Designing a nanobody against the chaperone Tir

This site on the molecular chaperone Tir, from Aureispira, mixes two kinds of chemistry. A helix and neighboring strands present hydrophobic side chains among acidic ones, while an adjacent loop offers glutamate, serine and lysine. A binder must cover the greasy surface without paying too much to strip water from the polar groups.

Target sequence: MLNYFEKVKSYLLDLGHEIVSEDAGEGMLLITDESKGLMNTMLDCEGEILVIEQHIINLDANQTEAYKRLLQINREVVHGAFVLNEDATKLLFRDTLQLSNLDSNELEGSLNALTIALVENTDELLGWAAKEPVA

Starting nanobody: DVQLVESGGGLVQAGGSLRLSCAASGFTFSGYAMYWGRQAPGKGREWVSGIIGDGDITAYASSVKGRFTISRDNAKNTLYLQMNNLKPEDTALYYCARLDFKGGLSAYWGQGTQVTVSS

In silico complex, binder last:
């Protein structure tokens, strides 16, 4: 467990990402790289699994056409997927990786997939975003 | 003050080429992803192509893949769109945009430059 957290942290630093917060006891890291759209990206070591998750936009209720499109978009995503939180008020991007054989290329590939998903789907995401700012 | 000023539009025959430029000022250009969008008369805005701050990742709408190339020169604070093999359906007002990921997803748009492709 300690080895996994330090391994992930070491890879993030080698990749040049800014660690904005960490909790070694919970096995959690938060990174930001604004030019690539990585904004408070959570990396969480949960047993043998690394969870990578980022809040993308807030959603207005009952956007059924957005849900259909997001499922279709997910077919094109190489790593991870767009997902909803429990009450469907937030759109997240989430990936999971095996920690035991993780290398920096696999971690970089997962983070790059998040960046690509944002850049390629910018117009649709902008159109679905709720108009109220996060307070 | 953030400014995005597009240029290079004009009238061109189908099959021709144009290169659009977007001069940026008032912000650290290399720190932002950028994109080109377009709007044809009576239609909504269409995303055309995007590029991240250091230029390593680019993306294209399916309608322009293989014909258009996005690039940036961070030393000159300029975004480019090379448009080849132009078609009448490419006729639109083309605008560049600064994509801002901080605080959620948002965009700041320029005024645009008109591209008209005659058949």
């Amino acid at each position: 467990m300690l080895n996994y957290f330090e391994k992930v942290k070491s890879y993030l630093l080698d990749l040049g990402h800014e660690i904005v917060s960490e909790d070694a006891g919970e096995g959690m890291l938060l990174i930001t790289d604004e030019s690539k759209g990585l904004m408070n990206t959570m990396l969480d070591c949960e047993g043998e699994i690394l969870v990578i998750e980022q809040h993308i936009i807030n959603l207005d209720a009952n956007q059924t056409e957005a849900y259909k499109r997001l499922l279709q978009i997910n077919r094109e995503v190489v790593h991870g997927a767009f997902v909803l939180n429990e009450d469907a008020t937030k759109l997240l991007f989430r990936d999971t990786l095996q920690l035991s054989n993780l290398d920096s290329n696999e971690l970089e590939g997962s983070l790059n997939a998040l960046t690509i998903a944002l850049v390629e789907n910018t117009d649709e995401l902008l159109g679905w975003a709720a108009k109220e700012p996060v307070a | 003050d953030v400014q995005l000023v597009e240029s290079g539009g004009g009238l061109v025959q189908a099959g021709g080429s144009l290169r659009l430029s977007c001069a940026a000022s008032g912000f650290t250009f290399s720190g932002y992803a950028m994109y080109w969008g377009r709007q044809a008369p009576g239609k909504g805005r269409e995303w055309v192509s995007g590029i991240i701050g250091d230029g390593d990742i680019t993306a294209y709408a399916s309608s322009v893949k293989g014909r258009f190339t996005i690039s940036r020169d961070n030393a000159k604070n300029t975004l480019y769109l090379q448009m080849n093999n132009l078609k009448p359906e490419d006729t639109a007002l083309y605008y560049c945009a600064r994509l801002d990921f901080k605080g959620g997803l948002s965009a700041y748009w320029g005024q645009g430059t008109q591209v008209t492709v005659s058949s």

Numbering is sequential along each chain and follows no antibody scheme. All structures and all shifts in binding come from computation, with no measurement to confirm them. Each mutant is compared with the parent sequence, meaning the best design so far.

1. Q: What does G to N at position 31, in CDR1, do? A: Predicted affinity is essentially unchanged, and the parent sequence stays. Both glycine and asparagine only graze target E34 and S35, so the added amide seems to find little to do.

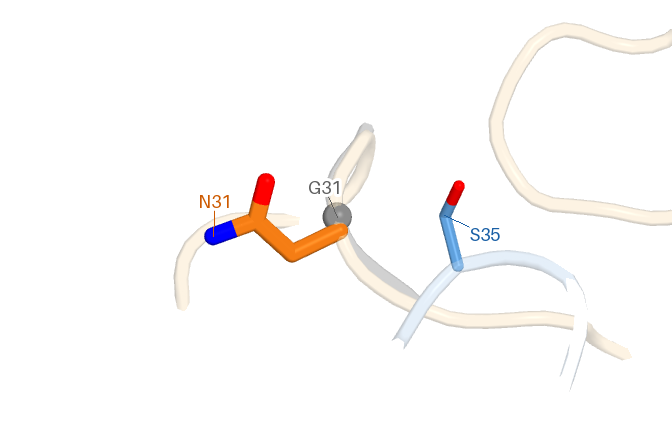
G to N at position 31 beside target S35, with the old side chain gray, the new one orange and target residues blue. Only one of the repeated predictions is pictured each time, with dashes for its possible hydrogen bonds; the discussion ignores those that don't recur across predictions.

2. Q: What about A to K at position 59, in CDR2, with L to H at position 99, in CDR3? A: This mutant scores far below the parent sequence. A59 rests against target E120 and L99 against target T122, but the mutant cannot be placed reliably, so contacts cannot tell us which edit hurts.

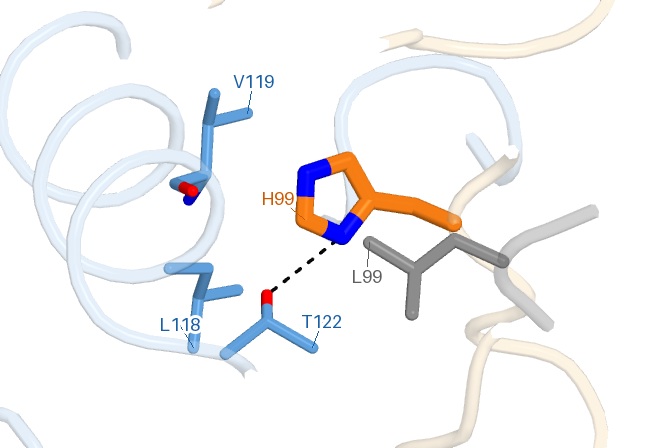
L to H at position 99, with target L118, V119 and T122.

3. Q: How does G to Y at position 53, in CDR2, fare? A: Predicted affinity decreases. Glycine only brushes target S35, whereas tyrosine lies against S35 and K36. However, binder I52 loses target K36 and binder I57 loses target T115, suggesting that the ring displaces its neighbors.

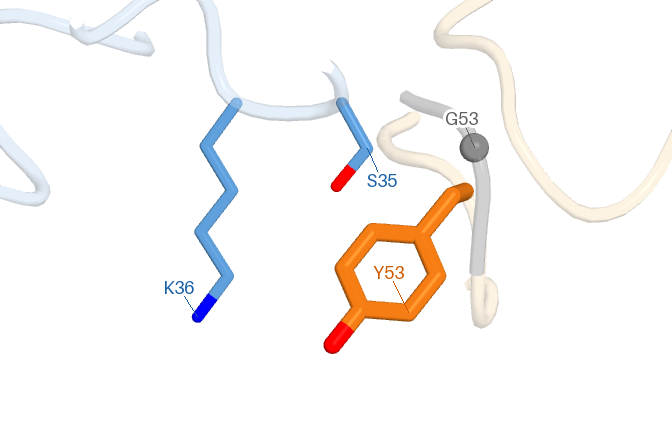
G to Y at position 53, with target S35 and K36.

4. Q: What follows from I to T at position 52, in CDR2, with A to L at position 107, in CDR3? A: Predicted affinity increases, and both edits carry forward. Alanine scarcely reaches target L126, while leucine covers it and T122. Threonine keeps the contact with target K36, which gains salt bridges to binder D54 and D56. Either the added packing or the charge pairing could be responsible.

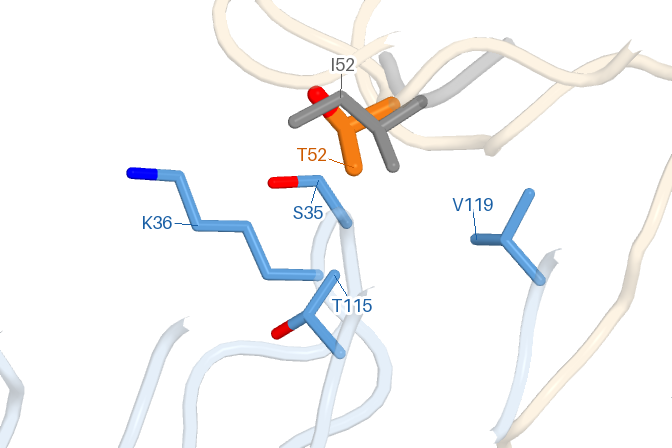
I to T at position 52, with target S35, K36, T115 and V119.

5. Q: And A to S at position 33, in CDR1, with F to D at position 101, in CDR3? A: The pair scores far below the parent sequence. S33 gains hydrogen bonds to the backbone of target E34 and S35. But a ring touching target K36, G37, M39 and L118 gives way to a negative charge near E34. Lost packing and repulsion plausibly outweigh the new bonds.

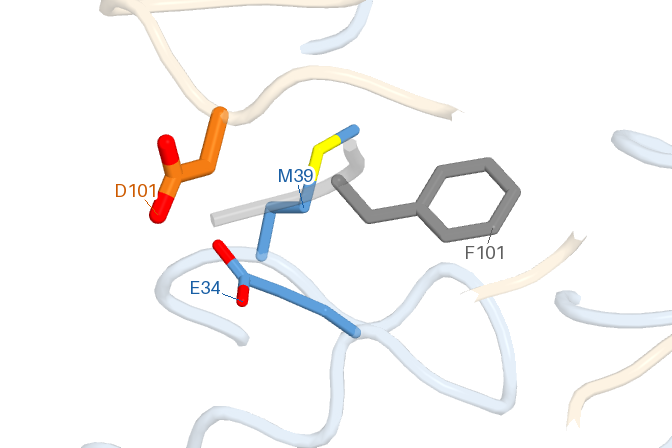
F to D at position 101, with target E34 and M39 and the old binder overlaid on the new pose.

6. Q: What happens with I to H at position 57, in CDR2? A: Predicted affinity decreases. Isoleucine lies across target N112, T115 and I116. Histidine hydrogen-bonds to N112 but gives up T115, and binder T52 and F101 lose target K36. An aliphatic side chain seems to fit this stretch of helix better.

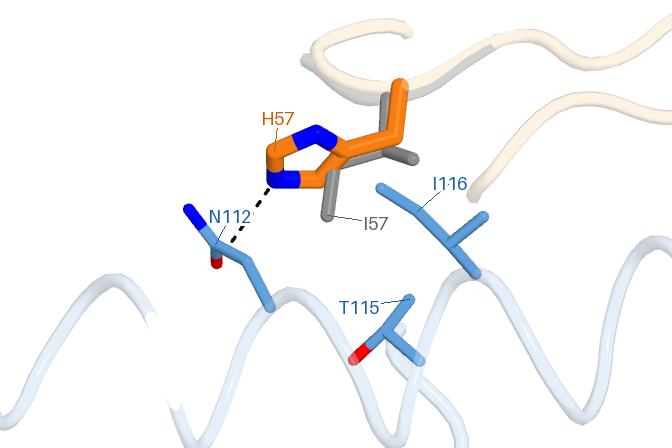
I to H at position 57, with target N112, T115 and I116.

7. Q: Where does Y to H at position 35, in CDR1, with L to F at position 107 land? A: It scores far below the parent sequence. H35 meets target T122 more closely than tyrosine does, and F107 retains target T122 and L126. The visible losses lie elsewhere: binder F101, K102 and L105 release target K36, M39 and T122, respectively, perhaps because CDR3 shifts.

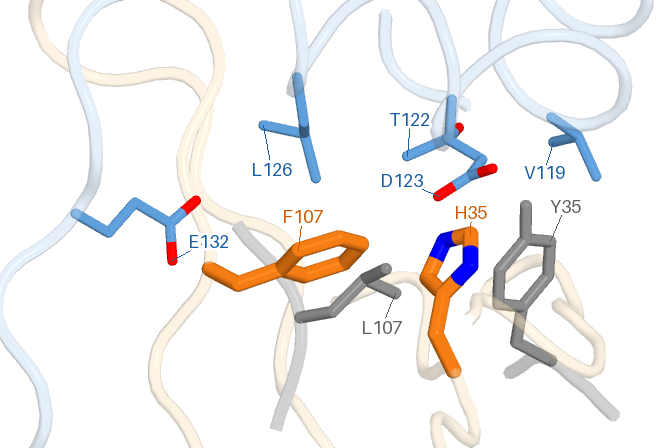
Y to H at position 35 and L to F at position 107, with target V119, T122, D123 and L126.

8. Q: What of T to I at position 52 with F to L at position 101? A: This mutant scores above the parent sequence and replaces it. The restored I52 still touches target K36, although both salt bridges disappear. L101 keeps target G37 and M39, trading K36 and L118 for packing and a backbone hydrogen bond with E34. Binder G31 and Y32 also engage target S35 and E34, so a closer fit to that loop may explain the pair's gain.

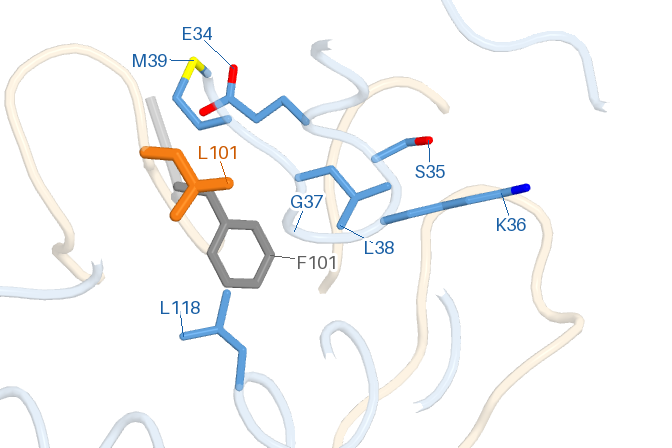
F to L at position 101, with target E34 through M39 and L118.

9. Q: How about L to D at position 99 with S to T at position 106, both in CDR3? A: Predicted affinity decreases sharply. L99 lightly touches target E34, L118 and T122, and S106 grazes target L126. The mutant has no dependable pose, so a penalty for burying aspartate is only a guess.

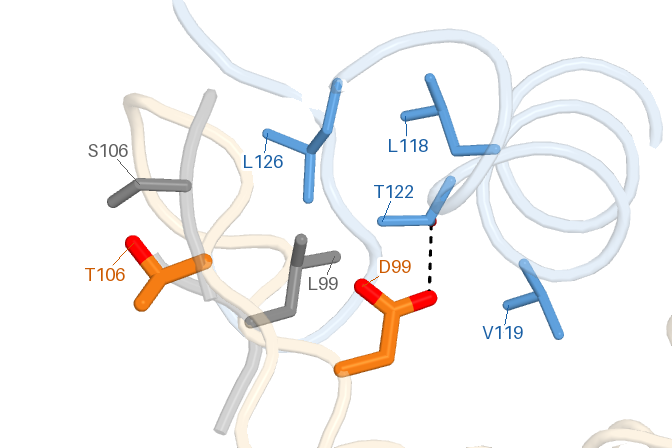
L to D at position 99 and S to T at position 106, with target L118, V119, T122 and L126.

10. Q: What comes of K to P at position 102, in CDR3, with L to A at position 107? A: The result is a large decrease in predicted affinity. K102 skims target E34 and M39, while L107 covers target T122 and L126. Proline may distort the loop and alanine may forfeit packing, but the mutant's placement is too uncertain to tell.

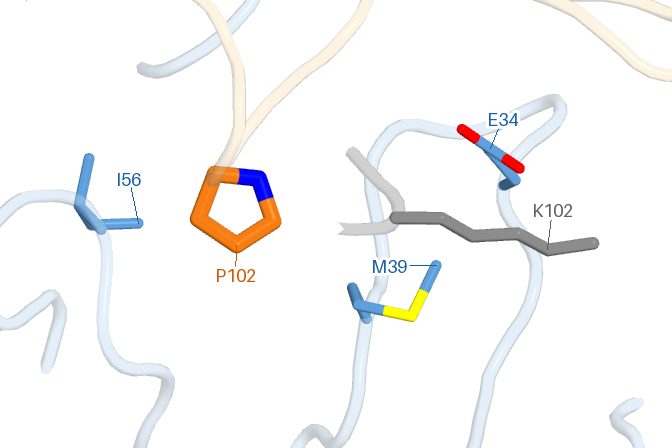
K to P at position 102, overlaid on the earlier design's pose, with target E34, M39 and I56.

11. Q: What does I to Q at position 52 do? A: It scores far below the parent sequence. Glutamine keeps target K36 and adds T115, and binder D54 regains its salt bridge. The contacts do not explain the drop, though partly burying an amide may be costly.

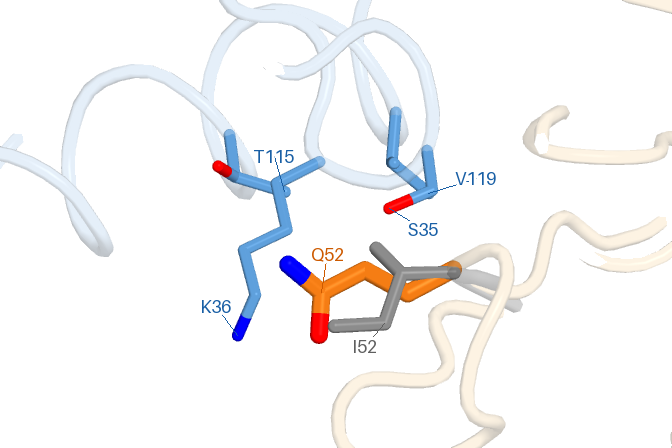
I to Q at position 52, with target S35, K36, T115 and V119.

12. Q: And G to T at position 53 with D to T at position 100, in CDR3? A: Predicted affinity decreases greatly. T100 replaces a like-charge encounter with a hydrogen bond to target E34, which looks helpful. But T53, now against target K36, loses glycine's backbone hydrogen bond to S35. Together with the tyrosine mutant, this suggests that position 53 has little room.

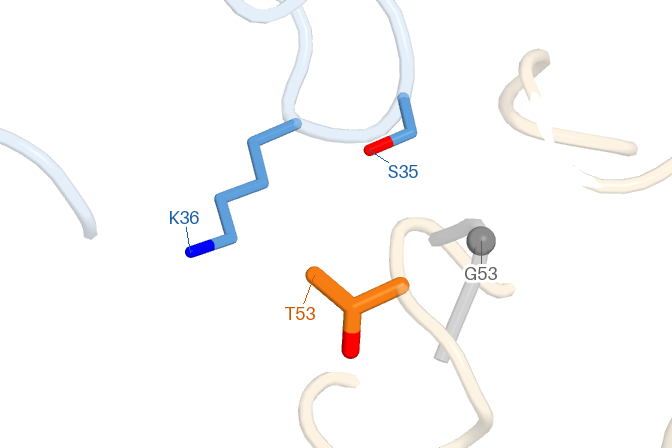
G to T at position 53, with target S35 and K36.

13. Q: How does A to Y at position 33 compare? A: Tyrosine scores far below alanine. It reaches target V119 but lacks alanine's light contacts with E34 and S35. The ring may be too bulky for the space between the target's loop and helix.

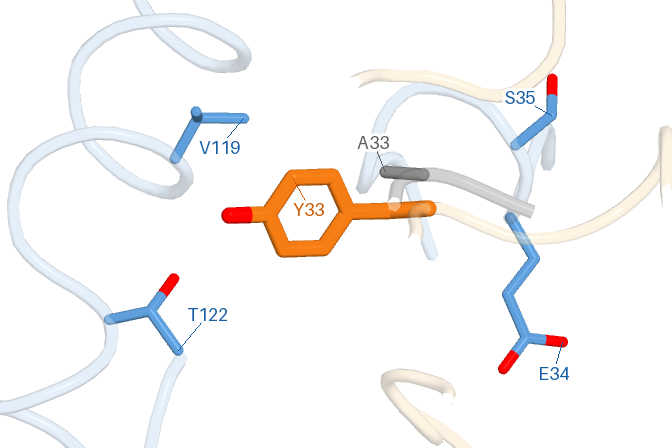
A to Y at position 33, with target E34, S35, V119 and T122.

14. Q: What about I to L at position 52 with L to V at position 101? A: Predicted affinity decreases. L52 keeps target K36 and adds T115, V101 preserves leucine's contacts, and binder L105 loses target L125. With other contacts gained, the cause is unclear, though side-chain shape may matter.

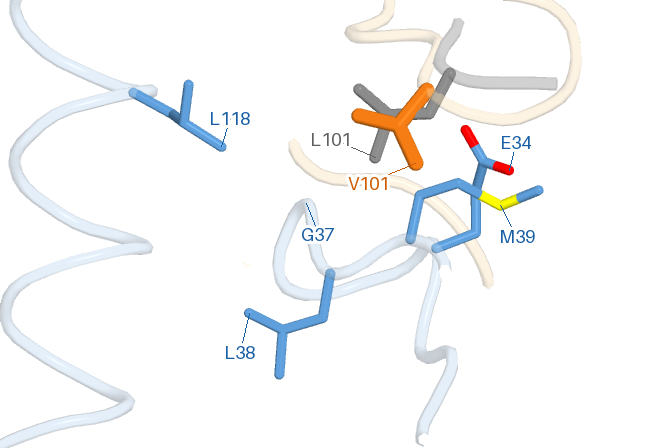
L to V at position 101, with target E34, G37, M39 and L118.

15. Q: What happens with S to A at position 30, in CDR1, and I to N at position 52? A: The mutant scores far below the parent sequence. Position 30 grazes target S35 either way. Asparagine loses isoleucine's packing against target K36, and binder L105 leaves target L118. The glutamine result makes position 52 the likelier cause.

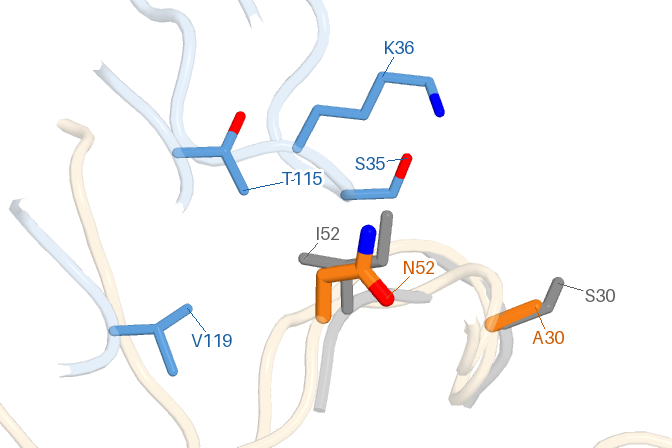
S to A at position 30 and I to N at position 52, with target S35, K36, T115 and V119.

16. Q: How does A to I at position 33 compare? A: Predicted affinity increases, and the edit joins the parent sequence. Where alanine only brushes the target loop, isoleucine presses against S35, K36 and V119, while binder I52 loses K36. A medium-sized hydrophobic side chain appears to span loop and helix without tyrosine's bulk.

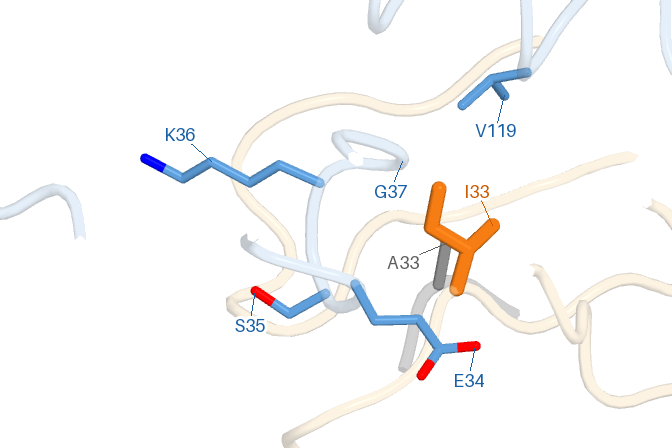
A to I at position 33, with target E34 through G37 and V119.

17. Q: What of D to G at position 54, in CDR2, with L to Y at position 101? A: It scores below the parent sequence. Position 54 loses a faint contact with target K36. Y101 keeps target M39 and hydrogen-bonds to H55 but abandons E34 and G37, while binder L105 moves from target L126 to I56. CDR3 seems drawn toward the strands at the expense of loop and helix.

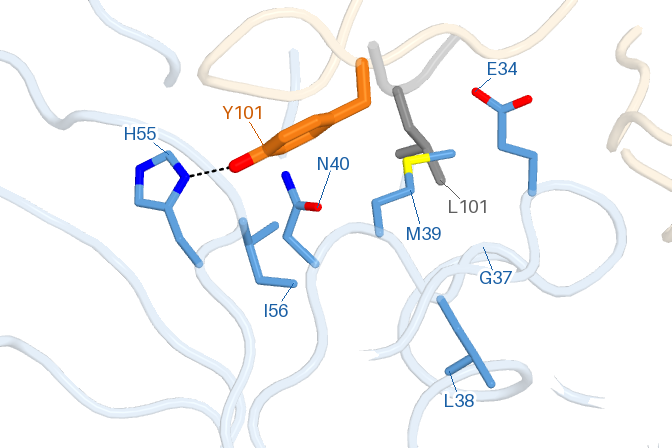
L to Y at position 101, with target E34, G37, M39, H55 and I56.

Mutant 16 is the best overall, scoring far above the start with a confidently modelled interface. It carries A to I at position 33, F to L at position 101 and A to L at position 107.

Final nanobody: DVQLVESGGGLVQAGGSLRLSCAASGFTFSGYIMYWGRQAPGKGREWVSGIIGDGDITAYASSVKGRFTISRDNAKNTLYLQMNNLKPEDTALYYCARLDLKGGLSLYWGQGTQVTVSS

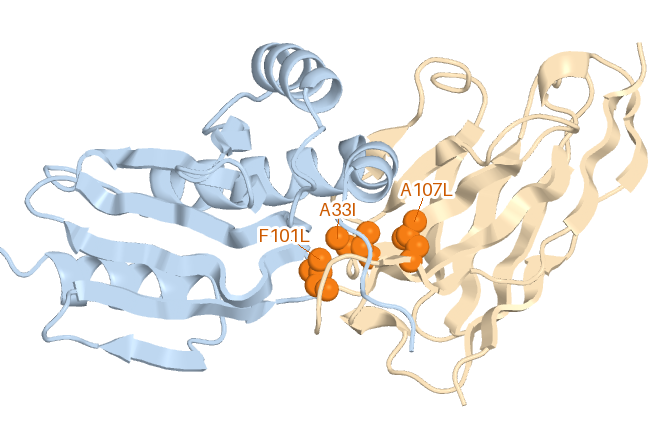
The final complex, with the target pale blue, the binder pale orange and side chains that differ from the start as orange spheres.

So what does this target want? The predictions favor medium-sized aliphatic side chains: I33 between target K36 and V119, L101 against target G37 and M39, and L107 on target L126. Of these, only I33 is supported by an edit made alone. Binder I57 covers target T115 and I116, and binder L105 meets target I57, L118 and L126. Binder Y35, A59 and framework W47 line the helix, with Y35 hydrogen-bonding to target T122. The target's polar loop is held through backbone hydrogen bonds from binder G31, G53 and L101.

The predictions also favor keeping glycine at binder position 53 and a beta-branched residue at 52. They disfavor amides at 52, tyrosine at 33 and histidine at 57 and, less certainly because the edits come in pairs, aspartate at 99 or 101. In these models, a new hydrogen bond or salt bridge seldom makes up for a disturbed fit.